The target was a dinitrogenase iron-molybdenum cofactor biosynthesis domain-containing protein.

Target sequence: MKIAVSATGQNKESILDRRFGRCDYFLIFDTENGEVKAIGNNGVLSGGGAGIAAASQVIEENAEAIITGNLGPNAFELIEKAGIKSYSCVELPAFKAVEMLKENQLTEINTSGNAHNGMK

Starting minibinder sequence: MSRILRRLIRELREDFEFFVQTMSDAADVARNPGGRSPEEVRDYVEQQPQMALIVLKIFAIKIRKAREEMARQ

Backbone model:
């Protein structure tokens, strides 16, 4: 199972970043082999919204779950359509967030956050 | 086998309808920004076409997964 964590750094001990579209890295944990892959968030390079670009990268990595803090509405829609479950977590080392997910200790994000109140 | 294909076709149709609506919404915001700032309008409008391209990637992912599921049957 591959789990993507929005993070502030490249290491499994790096702190979870609650901003899905604006984090510096995604850490892809493979729970079957214990490997962790770091990918840089290319959101600002796309010329589009950071949330959409971030979602695209995570989808391309075949993540089955995402651990972050908040999701913008466009990112949430894409992640949901890709069949990826998303979870909210407090700021702590990314590997701990993965362990909390495996222990069913995280709350699933089942509604989109509104990145700009009043935008529809 | 036909269950897998029927589910895939339904999901692709629903995703396409969402994609069409998303493009239409972007056109409406570009035409009538409301109280949004110029930067907010630009960000919103630029996100919508890029979102449409990502839906095509989602189509490809779903088709691949359906092929894999059928191969296991």
């Amino acid at each position: 199972m591959k789990i993507a964590v929005s993070a502030t750094g490249q290491n499994k001990e790096s702190i979870l970043d609650r901003r899905f579209g604006r984090c510096d890295y995604f850490l892809i944990f493979d729970t079957e082999n214990g490997e962790v892959k770091a990918i840089g968030n290319n959101g600002v390079l796309s010329g589009g919204g950071a949330g959409i670009a971030a979602a695209s990268q995570v989808i391309e990595e075949n993540a089955e779950a995402i651990i972050t803090g908040n999701l913008g509405p466009n990112a949430f829609e894409l992640i949901e359509k890709a069949g990826i479950k998303s979870y909210s977590c407090v700021e702590l080392p990314a590997f701990k967030a993965v362990e909390m997910l495996k222990e069913n200790q995280l709350t699933e994000i089942n509604t989109s956050g509104n990145a700009h109140n009043g935008m529809k | 086998m036909s269950r897998i294909l029927r589910r895939l076709i339904r999901e692709l149709r629903e995703d396409f309808e969402f994609f069409v609506q998303t493009m239409s919404d972007a056109a409406d915001v570009a035409r009538n920004p409301g109280g949004r700032s110029p930067e907010e309008v630009r960000d919103y409008v630029e996100q919508q076409p890029q979102m449409a391209l990502i839906v095509l990637k989602i189509f490809a992912i779903k088709i691949r997964k359906a092929r894999e599921e059928m191969a296991r049957q």

All structures and effects on binding were computed rather than measured, and reflect how a structure prediction model judged each interface.

The first design put phenylalanine in place of Ile58, a residue on the binder's second helix that lay against the target's Ile59, Leu78, Lys81 and Ala82. The swap was predicted to diminish binding, so the starting sequence remained the parent for the next design. The complex could not be modelled with confidence, but the ring may have been too bulky for this largely nonpolar patch.

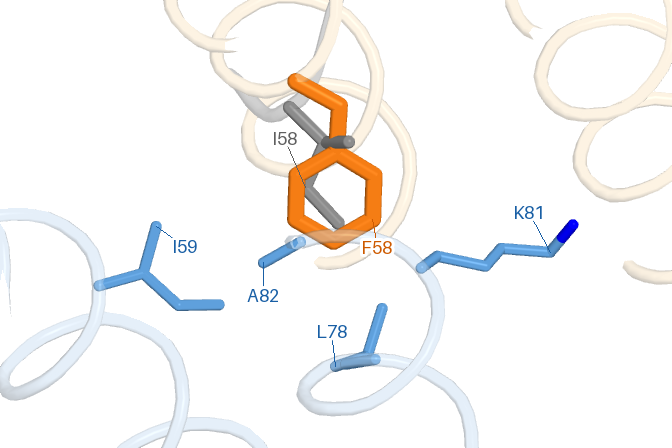
Phenylalanine (orange) in place of the binder's Ile58 (gray), with target residues Ile59, Leu78, Lys81 and Ala82 in blue. Here and below, any dashes link polar atoms that lie close in one sampled model; the text counts only contacts that most of the models share.

Next came arginine in place of the binder's Glu46, which only grazed the target's Gly48. This was predicted to be tolerated, with no gain, and the parent stayed. The arginine found no consistent partner, which probably explains why reversing the charge mattered so little.

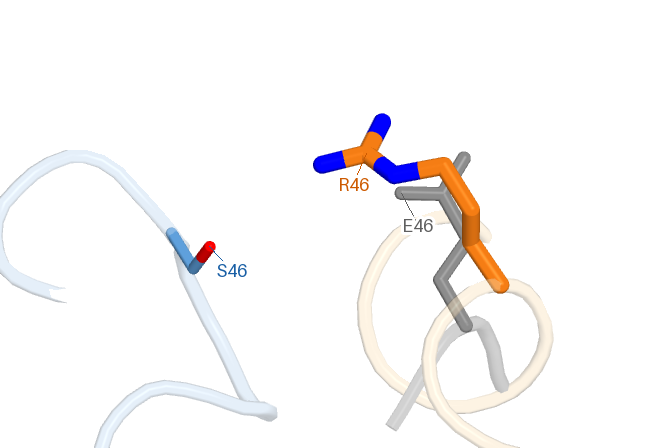
Arginine in place of Glu46 near the target's Ser46, with the old binder superimposed on the new pose.

Lysine was then tried in place of Met51, on the second helix, where the methionine rested on the target's Ile52 and Leu78. The swap was predicted to boost binding, and this design became the parent. Lys51 still touched Leu78, but it also lay along the target's Asn74, hydrogen-bonded to it and formed a salt bridge with Glu77. Lysine seemed suited to this boundary, with its hydrocarbon stem covering the leucine and its charged tip reaching the polar residues alongside.

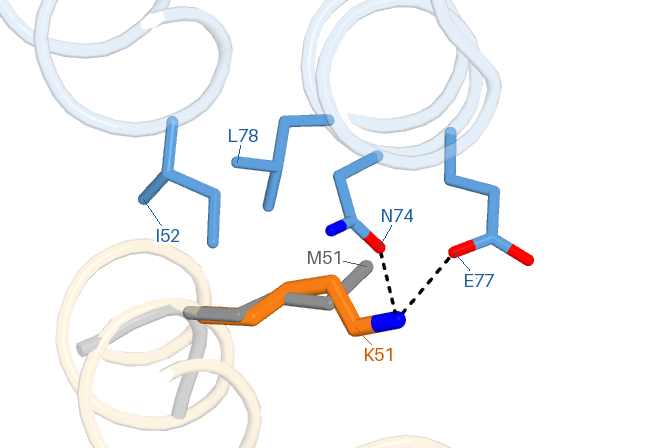
Lysine in place of Met51, with the target's Ile52, Asn74, Glu77 and Leu78.

The following design combined leucine in place of Lys51 with leucine in place of Ile54. On the target, the lysine had engaged Asn74, Glu77 and Leu78, while the isoleucine had touched Ile52, Ser56 and Leu78. Together the swaps were predicted to be damaging, and neither was kept. The binder shifted, with Leu51 settling on Ile52 and Leu78, and Leu54 on Ser56, Ile59 and Leu78, while its Ile58 came away from the target's Ile59. Losing the lysine's polar bonds was a plausible cost, though this design could not separate the two swaps.

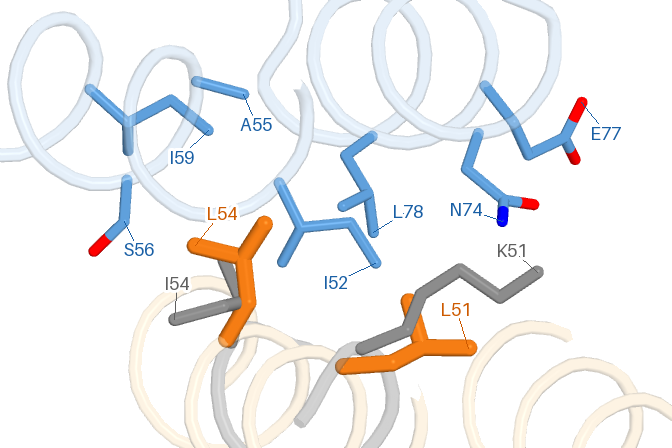
Leucines in place of Lys51 and Ile54, with the target's Ile52, Ala55, Ser56, Ile59, Asn74, Glu77 and Leu78.

Phenylalanine in place of Ile58 came up again, now in the Lys51 parent, where the isoleucine contacted the target's Ile59, Lys81 and Ala82. It was predicted to diminish binding sharply and was dropped. The ring reached those same residues and Leu78 too, but the binder's Lys57 lost its hydrogen bond to the target's Ser56. The likely reading is that a ring could be accommodated here only by disturbing the neighbouring fit.

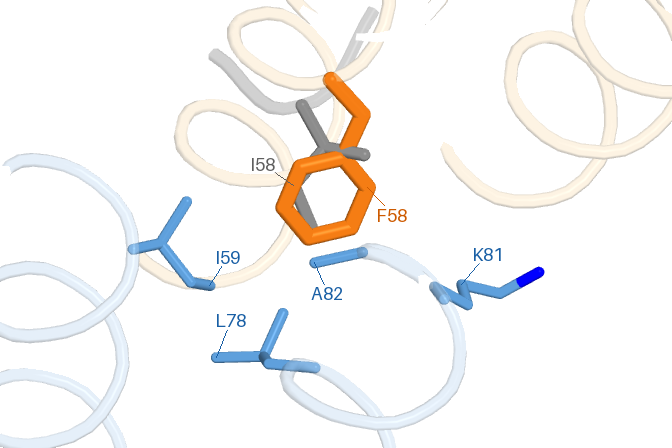
Phenylalanine in place of Ile58, beside the target's Ile59, Leu78, Lys81 and Ala82.

Another design carried only leucine in place of Ile54, the residue lying on the target's Ile52, Ser56 and Leu78. The prediction was for diminished binding, and the parent stood. Leu54 left Ile52, kept Ser56 and Leu78, and extended to the target's Ala55 and Ile59, while the hydrogen bond from the binder's Lys57 to Ser56 disappeared. Since the two side chains are isomers, shape was the probable cause, as leucine branches farther from the backbone. This swap could also account for at least part of the earlier double-leucine result.

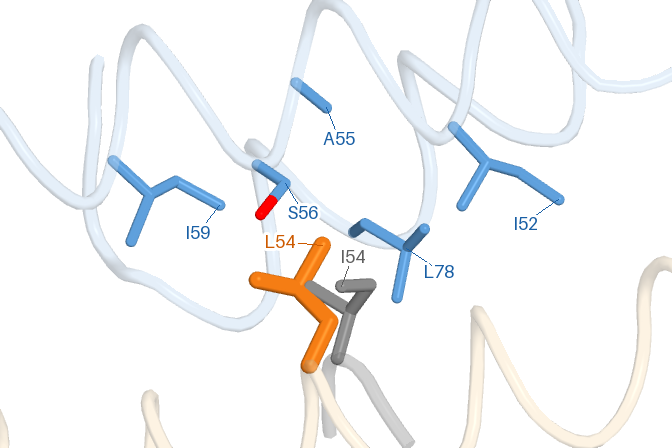
Leucine in place of Ile54, with the target's Ile52, Ala55, Ser56, Ile59 and Leu78.

Glutamine was then put in place of Lys51, which had spanned the target's Asn74, Glu77 and Leu78. This was predicted to be severely damaging, so the lysine stayed. No reliable arrangement of the complex emerged. Glutamine can form hydrogen bonds but is shorter and uncharged, suggesting that lysine's reach and its pairing with Glu77 mattered more than polarity alone.

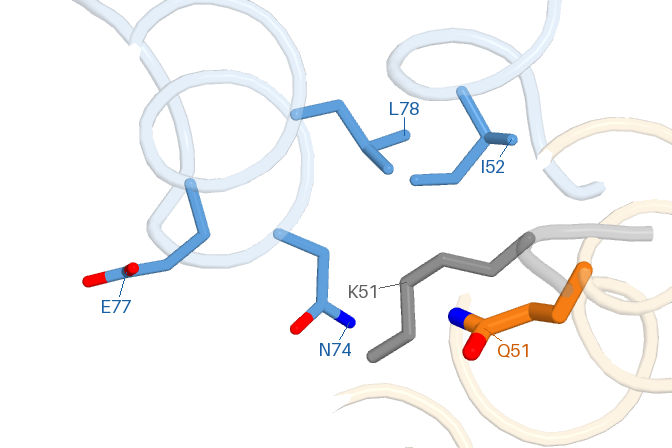
Glutamine in place of Lys51, with the target's Ile52, Asn74, Glu77 and Leu78.

Three swaps came together next: serine in place of Glu40, arginine in place of Lys51 and methionine in place of Arg64. Glu40 had no regular partner on the target, Lys51 held Asn74, Glu77 and Leu78, and Arg64 hydrogen-bonded to Asn62 in a target loop. The combination was predicted to diminish binding greatly and was set aside. The binder's placement was too uncertain to read contacts from, and no single swap could be blamed. Keeping a positive charge at position 51 was not enough in this combination.

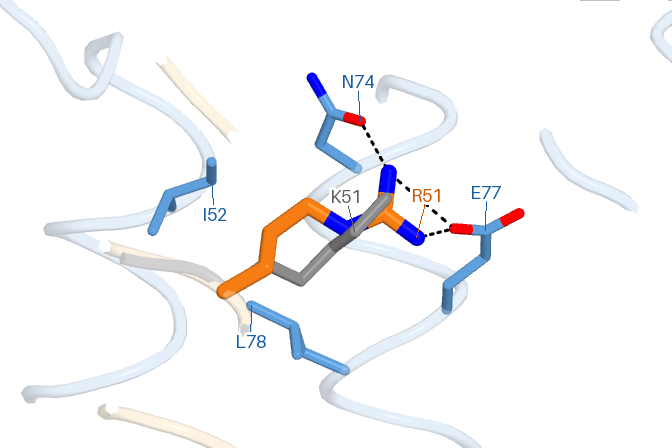
Arginine in place of Lys51, with the target's Ile52, Asn74, Glu77 and Leu78.

Valine in place of Ile54 again altered the side chain facing the target's Ile52, Ser56 and Leu78. Predicted to be advantageous, it joined Lys51 in a new parent. Val54 retained Ser56 and Leu78 and gave up Ile52, so added contact did not explain the gain. Valine keeps isoleucine's branch next to the backbone with one carbon fewer, and may have let the helix seat more comfortably.

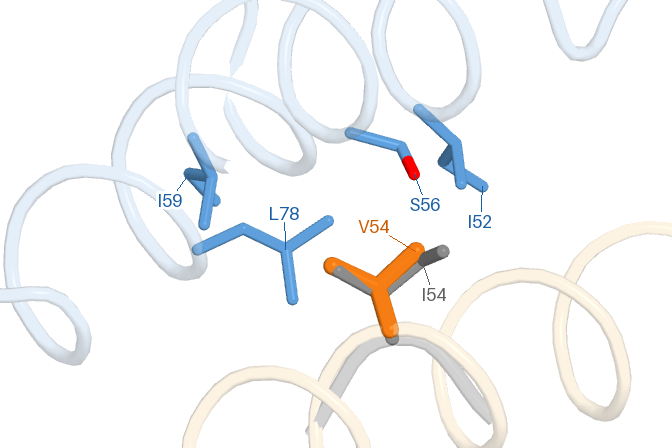
Valine in place of Ile54, with the target's Ile52, Ser56, Ile59 and Leu78.

The next design had tyrosine in place of Phe18, phenylalanine in place of Tyr44 and glutamine in place of Lys57. Phe18, on the first helix, had leaned on the target's Glu77 and Lys81, and Tyr44 had made no lasting contact in this parent. Lys57 had hydrogen-bonded to the target's Ser56 and lain against Glu60 in a salt bridge. The set was predicted to boost binding, and all three swaps were carried forward. Tyr18 hydrogen-bonded to Glu77 and stayed on Lys81, while Phe44 remained unengaged. Gln57 hydrogen-bonded to Glu60 and to the side chain and backbone of Ser56, and touched the target's Ile59. Elsewhere, the binder's Lys51 and Ile61 lost touch with the target's Leu78 and Ile59, respectively. The new hydrogen bonds might have helped, but the credit could not be assigned.

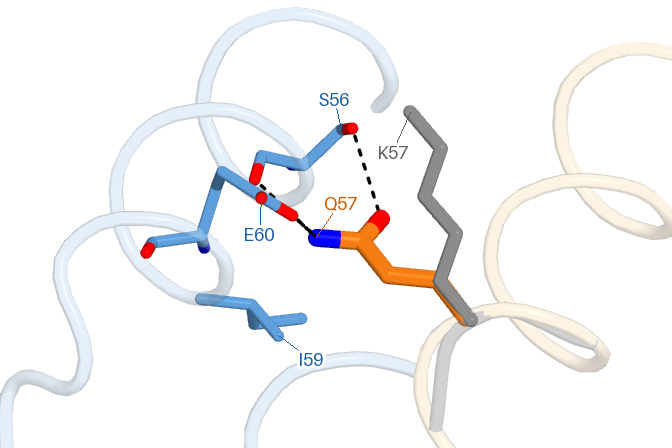
Glutamine in place of Lys57, with the target's Ser56, Ile59 and Glu60.

Lysine then went back in place of Gln57, which had contacted the target's Ser56, Ile59 and Glu60. Predicted binding was essentially unchanged, and the parent kept its glutamine. Lys57 recovered its hydrogen bond to Ser56 and salt bridge with Glu60, while the binder's Ile61 regained Ile59 and its Ile58 lost the target's Leu78. Either residue apparently served this polar edge, making the glutamine an unlikely sole source of the preceding gain.

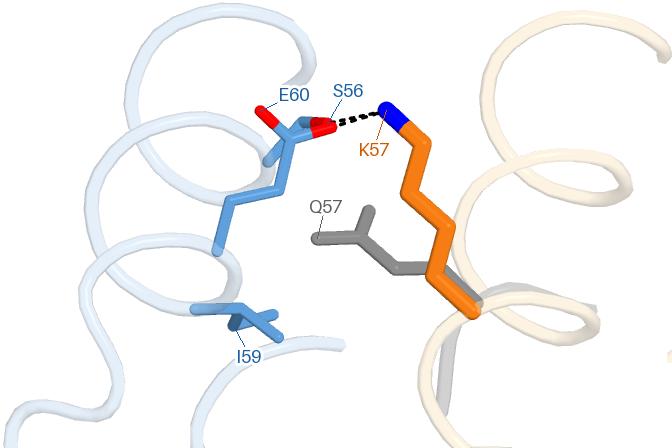
Lysine in place of Gln57, with the target's Ser56, Ile59 and Glu60.

A further design put glutamine in place of Asp15, asparagine in place of Gln50 and tyrosine in place of Ile58. On the target, Asp15 had formed a salt bridge with Lys81, Gln50 had rested on Ile52, and Ile58 had sat among Ile59, Leu78, Lys81 and Ala82. These swaps were predicted to be highly damaging and were discarded. The model gave no trustworthy binding geometry. A ring at position 58 was a reasonable suspect, given the phenylalanine designs, but removing the charge at 15 or shortening residue 50 could also have contributed.

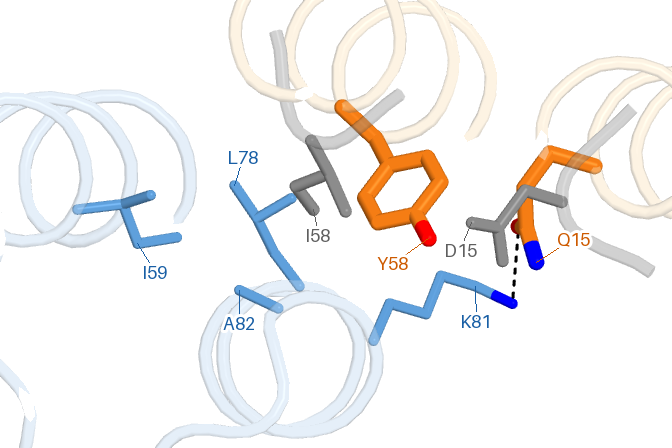
Tyrosine in place of Ile58 and glutamine in place of Asp15, with the target's Ile59, Leu78, Lys81 and Ala82.

Threonine in place of Val54 was paired with lysine in place of Gln57. The valine had touched the target's Ser56 and Leu78, and the glutamine Ser56, Ile59 and Glu60. The pair was predicted to be tolerated but did not displace the parent. Thr54 matched valine's contacts, and Lys57 again bonded to Ser56 and Glu60. The binder's Ile61 picked up Ile59, while its Gln50 left the target's Ile52. Because the lysine alone had been neutral and threonine closely resembles valine in outline, a small branched shape seemed to matter more at 54 than strict hydrophobicity.

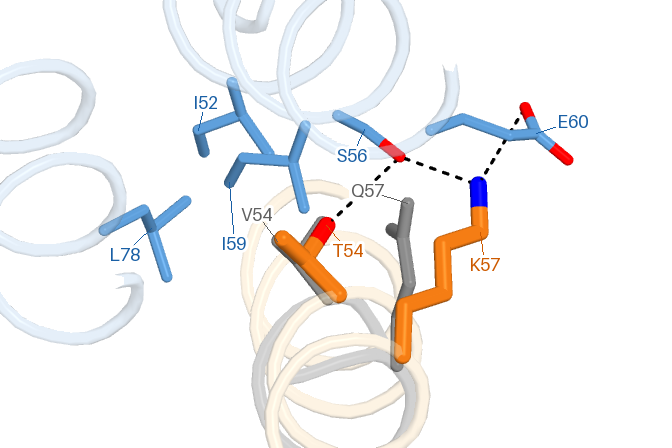
Threonine in place of Val54 and lysine in place of Gln57, with the target's Ile52, Ser56, Ile59, Glu60 and Leu78.

On the first helix, glutamate was tried in place of Asp15, the salt-bridge partner of the target's Lys81. The swap was predicted to diminish binding substantially, and aspartate was retained. Glu15 kept the salt bridge and also lay against Lys81, while the binder's Tyr18 gained packing with the target's Glu77, so the contacts did not explain the loss. Perhaps the longer, more flexible side chain could make that bridge only in a less favorable geometry.

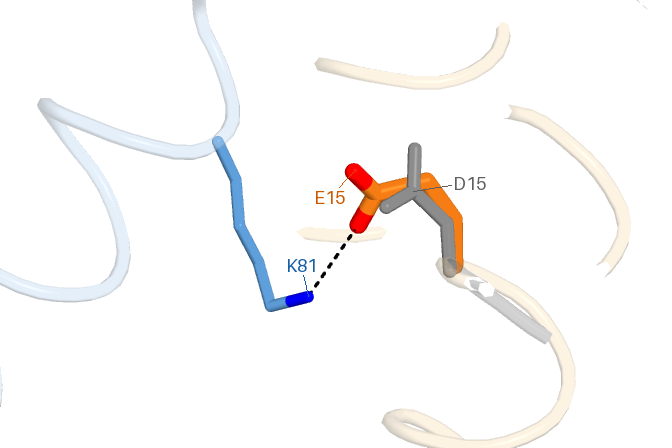
Glutamate in place of Asp15, with the target's Lys81.

Phenylalanine in place of Tyr18 was then combined with methionine in place of the binder's Phe59. The tyrosine had hydrogen-bonded to the target's Glu77 and touched Lys81, whereas Phe59 had no persistent contact with the target. This design was predicted to be advantageous and became the parent. Phe18 lay across Glu77 and Lys81, and Met59 stayed out of the interface. The binder's Asp15, Lys51 and Ile61 gained packing against the target's Lys81, Leu78 and Ile59, respectively, while Lys51 drew away from the target's Ile52 and Gln57 from Ile59. These scattered changes suggested a subtle reseating of the helices, which either swap could have caused.

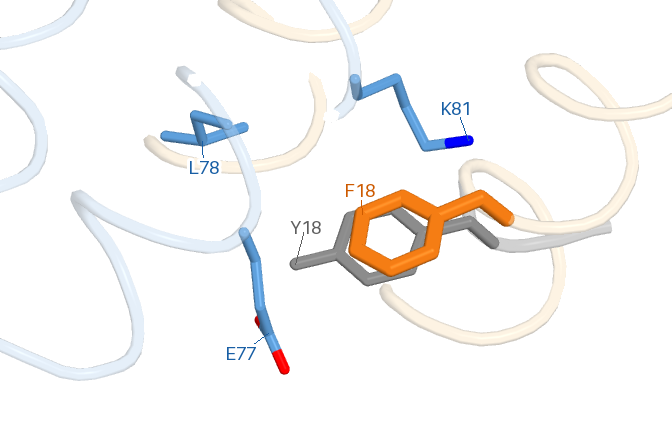
Phenylalanine in place of Tyr18, with the target's Glu77, Leu78 and Lys81.

Aspartate was put in place of the binder's Glu14, which just brushed the target's Lys81. The predicted effect was neutral, and the swap was not adopted. Asp14 was equally marginal, and although its neighbour Asp15 lost its packing against Lys81, the position appeared too peripheral for this shortening to matter.

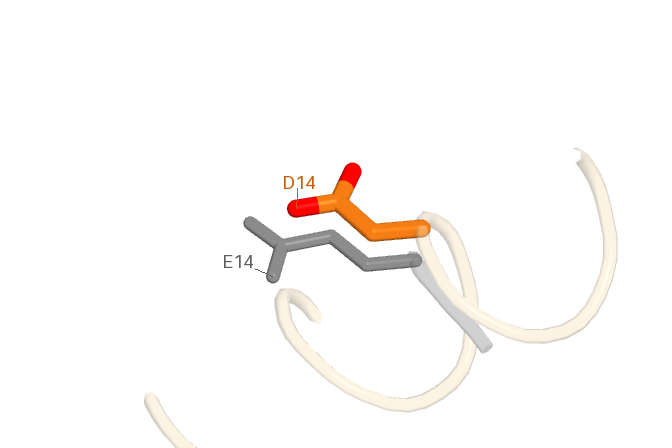
Aspartate in place of Glu14, with no target residue near enough to be drawn.

The best design overall was the one that restored Phe18 and introduced Met59, and it was predicted to bind far better than the start. It differed from the starting sequence by Phe44, Lys51, Val54, Gln57 and Met59, and its interface was modelled with confidence.

Final sequence: MSRILRRLIRELREDFEFFVQTMSDAADVARNPGGRSPEEVRDFVEQQPQKALVVLQIMAIKIRKAREEMARQ

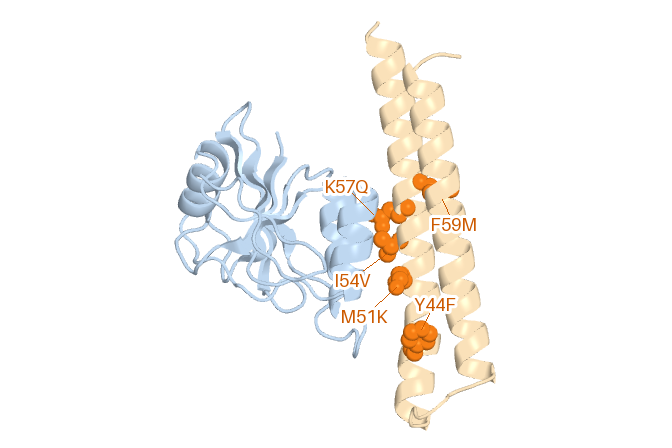
The whole final complex, with the target in pale blue, the binder in pale orange and the side chains that differ from the start as orange spheres.

For this target, the predictions favored a helix that laid compact side chains on the surface around Ile59 and Leu78, with polar partners along the rim. Binder position 58 was best served by isoleucine, and 54 by a small residue branched near the backbone, valine or apparently threonine, with Ile61 extending the cover over the target's Ile59. Position 51 favored lysine, which touched the target's Leu78 while bonding to Asn74 and Glu77. At 57, either glutamine or lysine could hydrogen-bond to the target's Ser56.

The target's Lys81 was held by the binder's Asp15 through a salt bridge, by the ring of Phe18, and by a hydrogen bond from Lys62 to its backbone. At the other end of the site, the binder's Gln47 and Gln50 covered the target's Ile52, with Gln47 also bonding to the backbone of Gly48, although positions 47, 50, 61 and 62 were never varied alone. The predictions disfavored aromatic rings at 58, leucine at 54, giving up the lysine at 51, and even lengthening Asp15 to glutamate.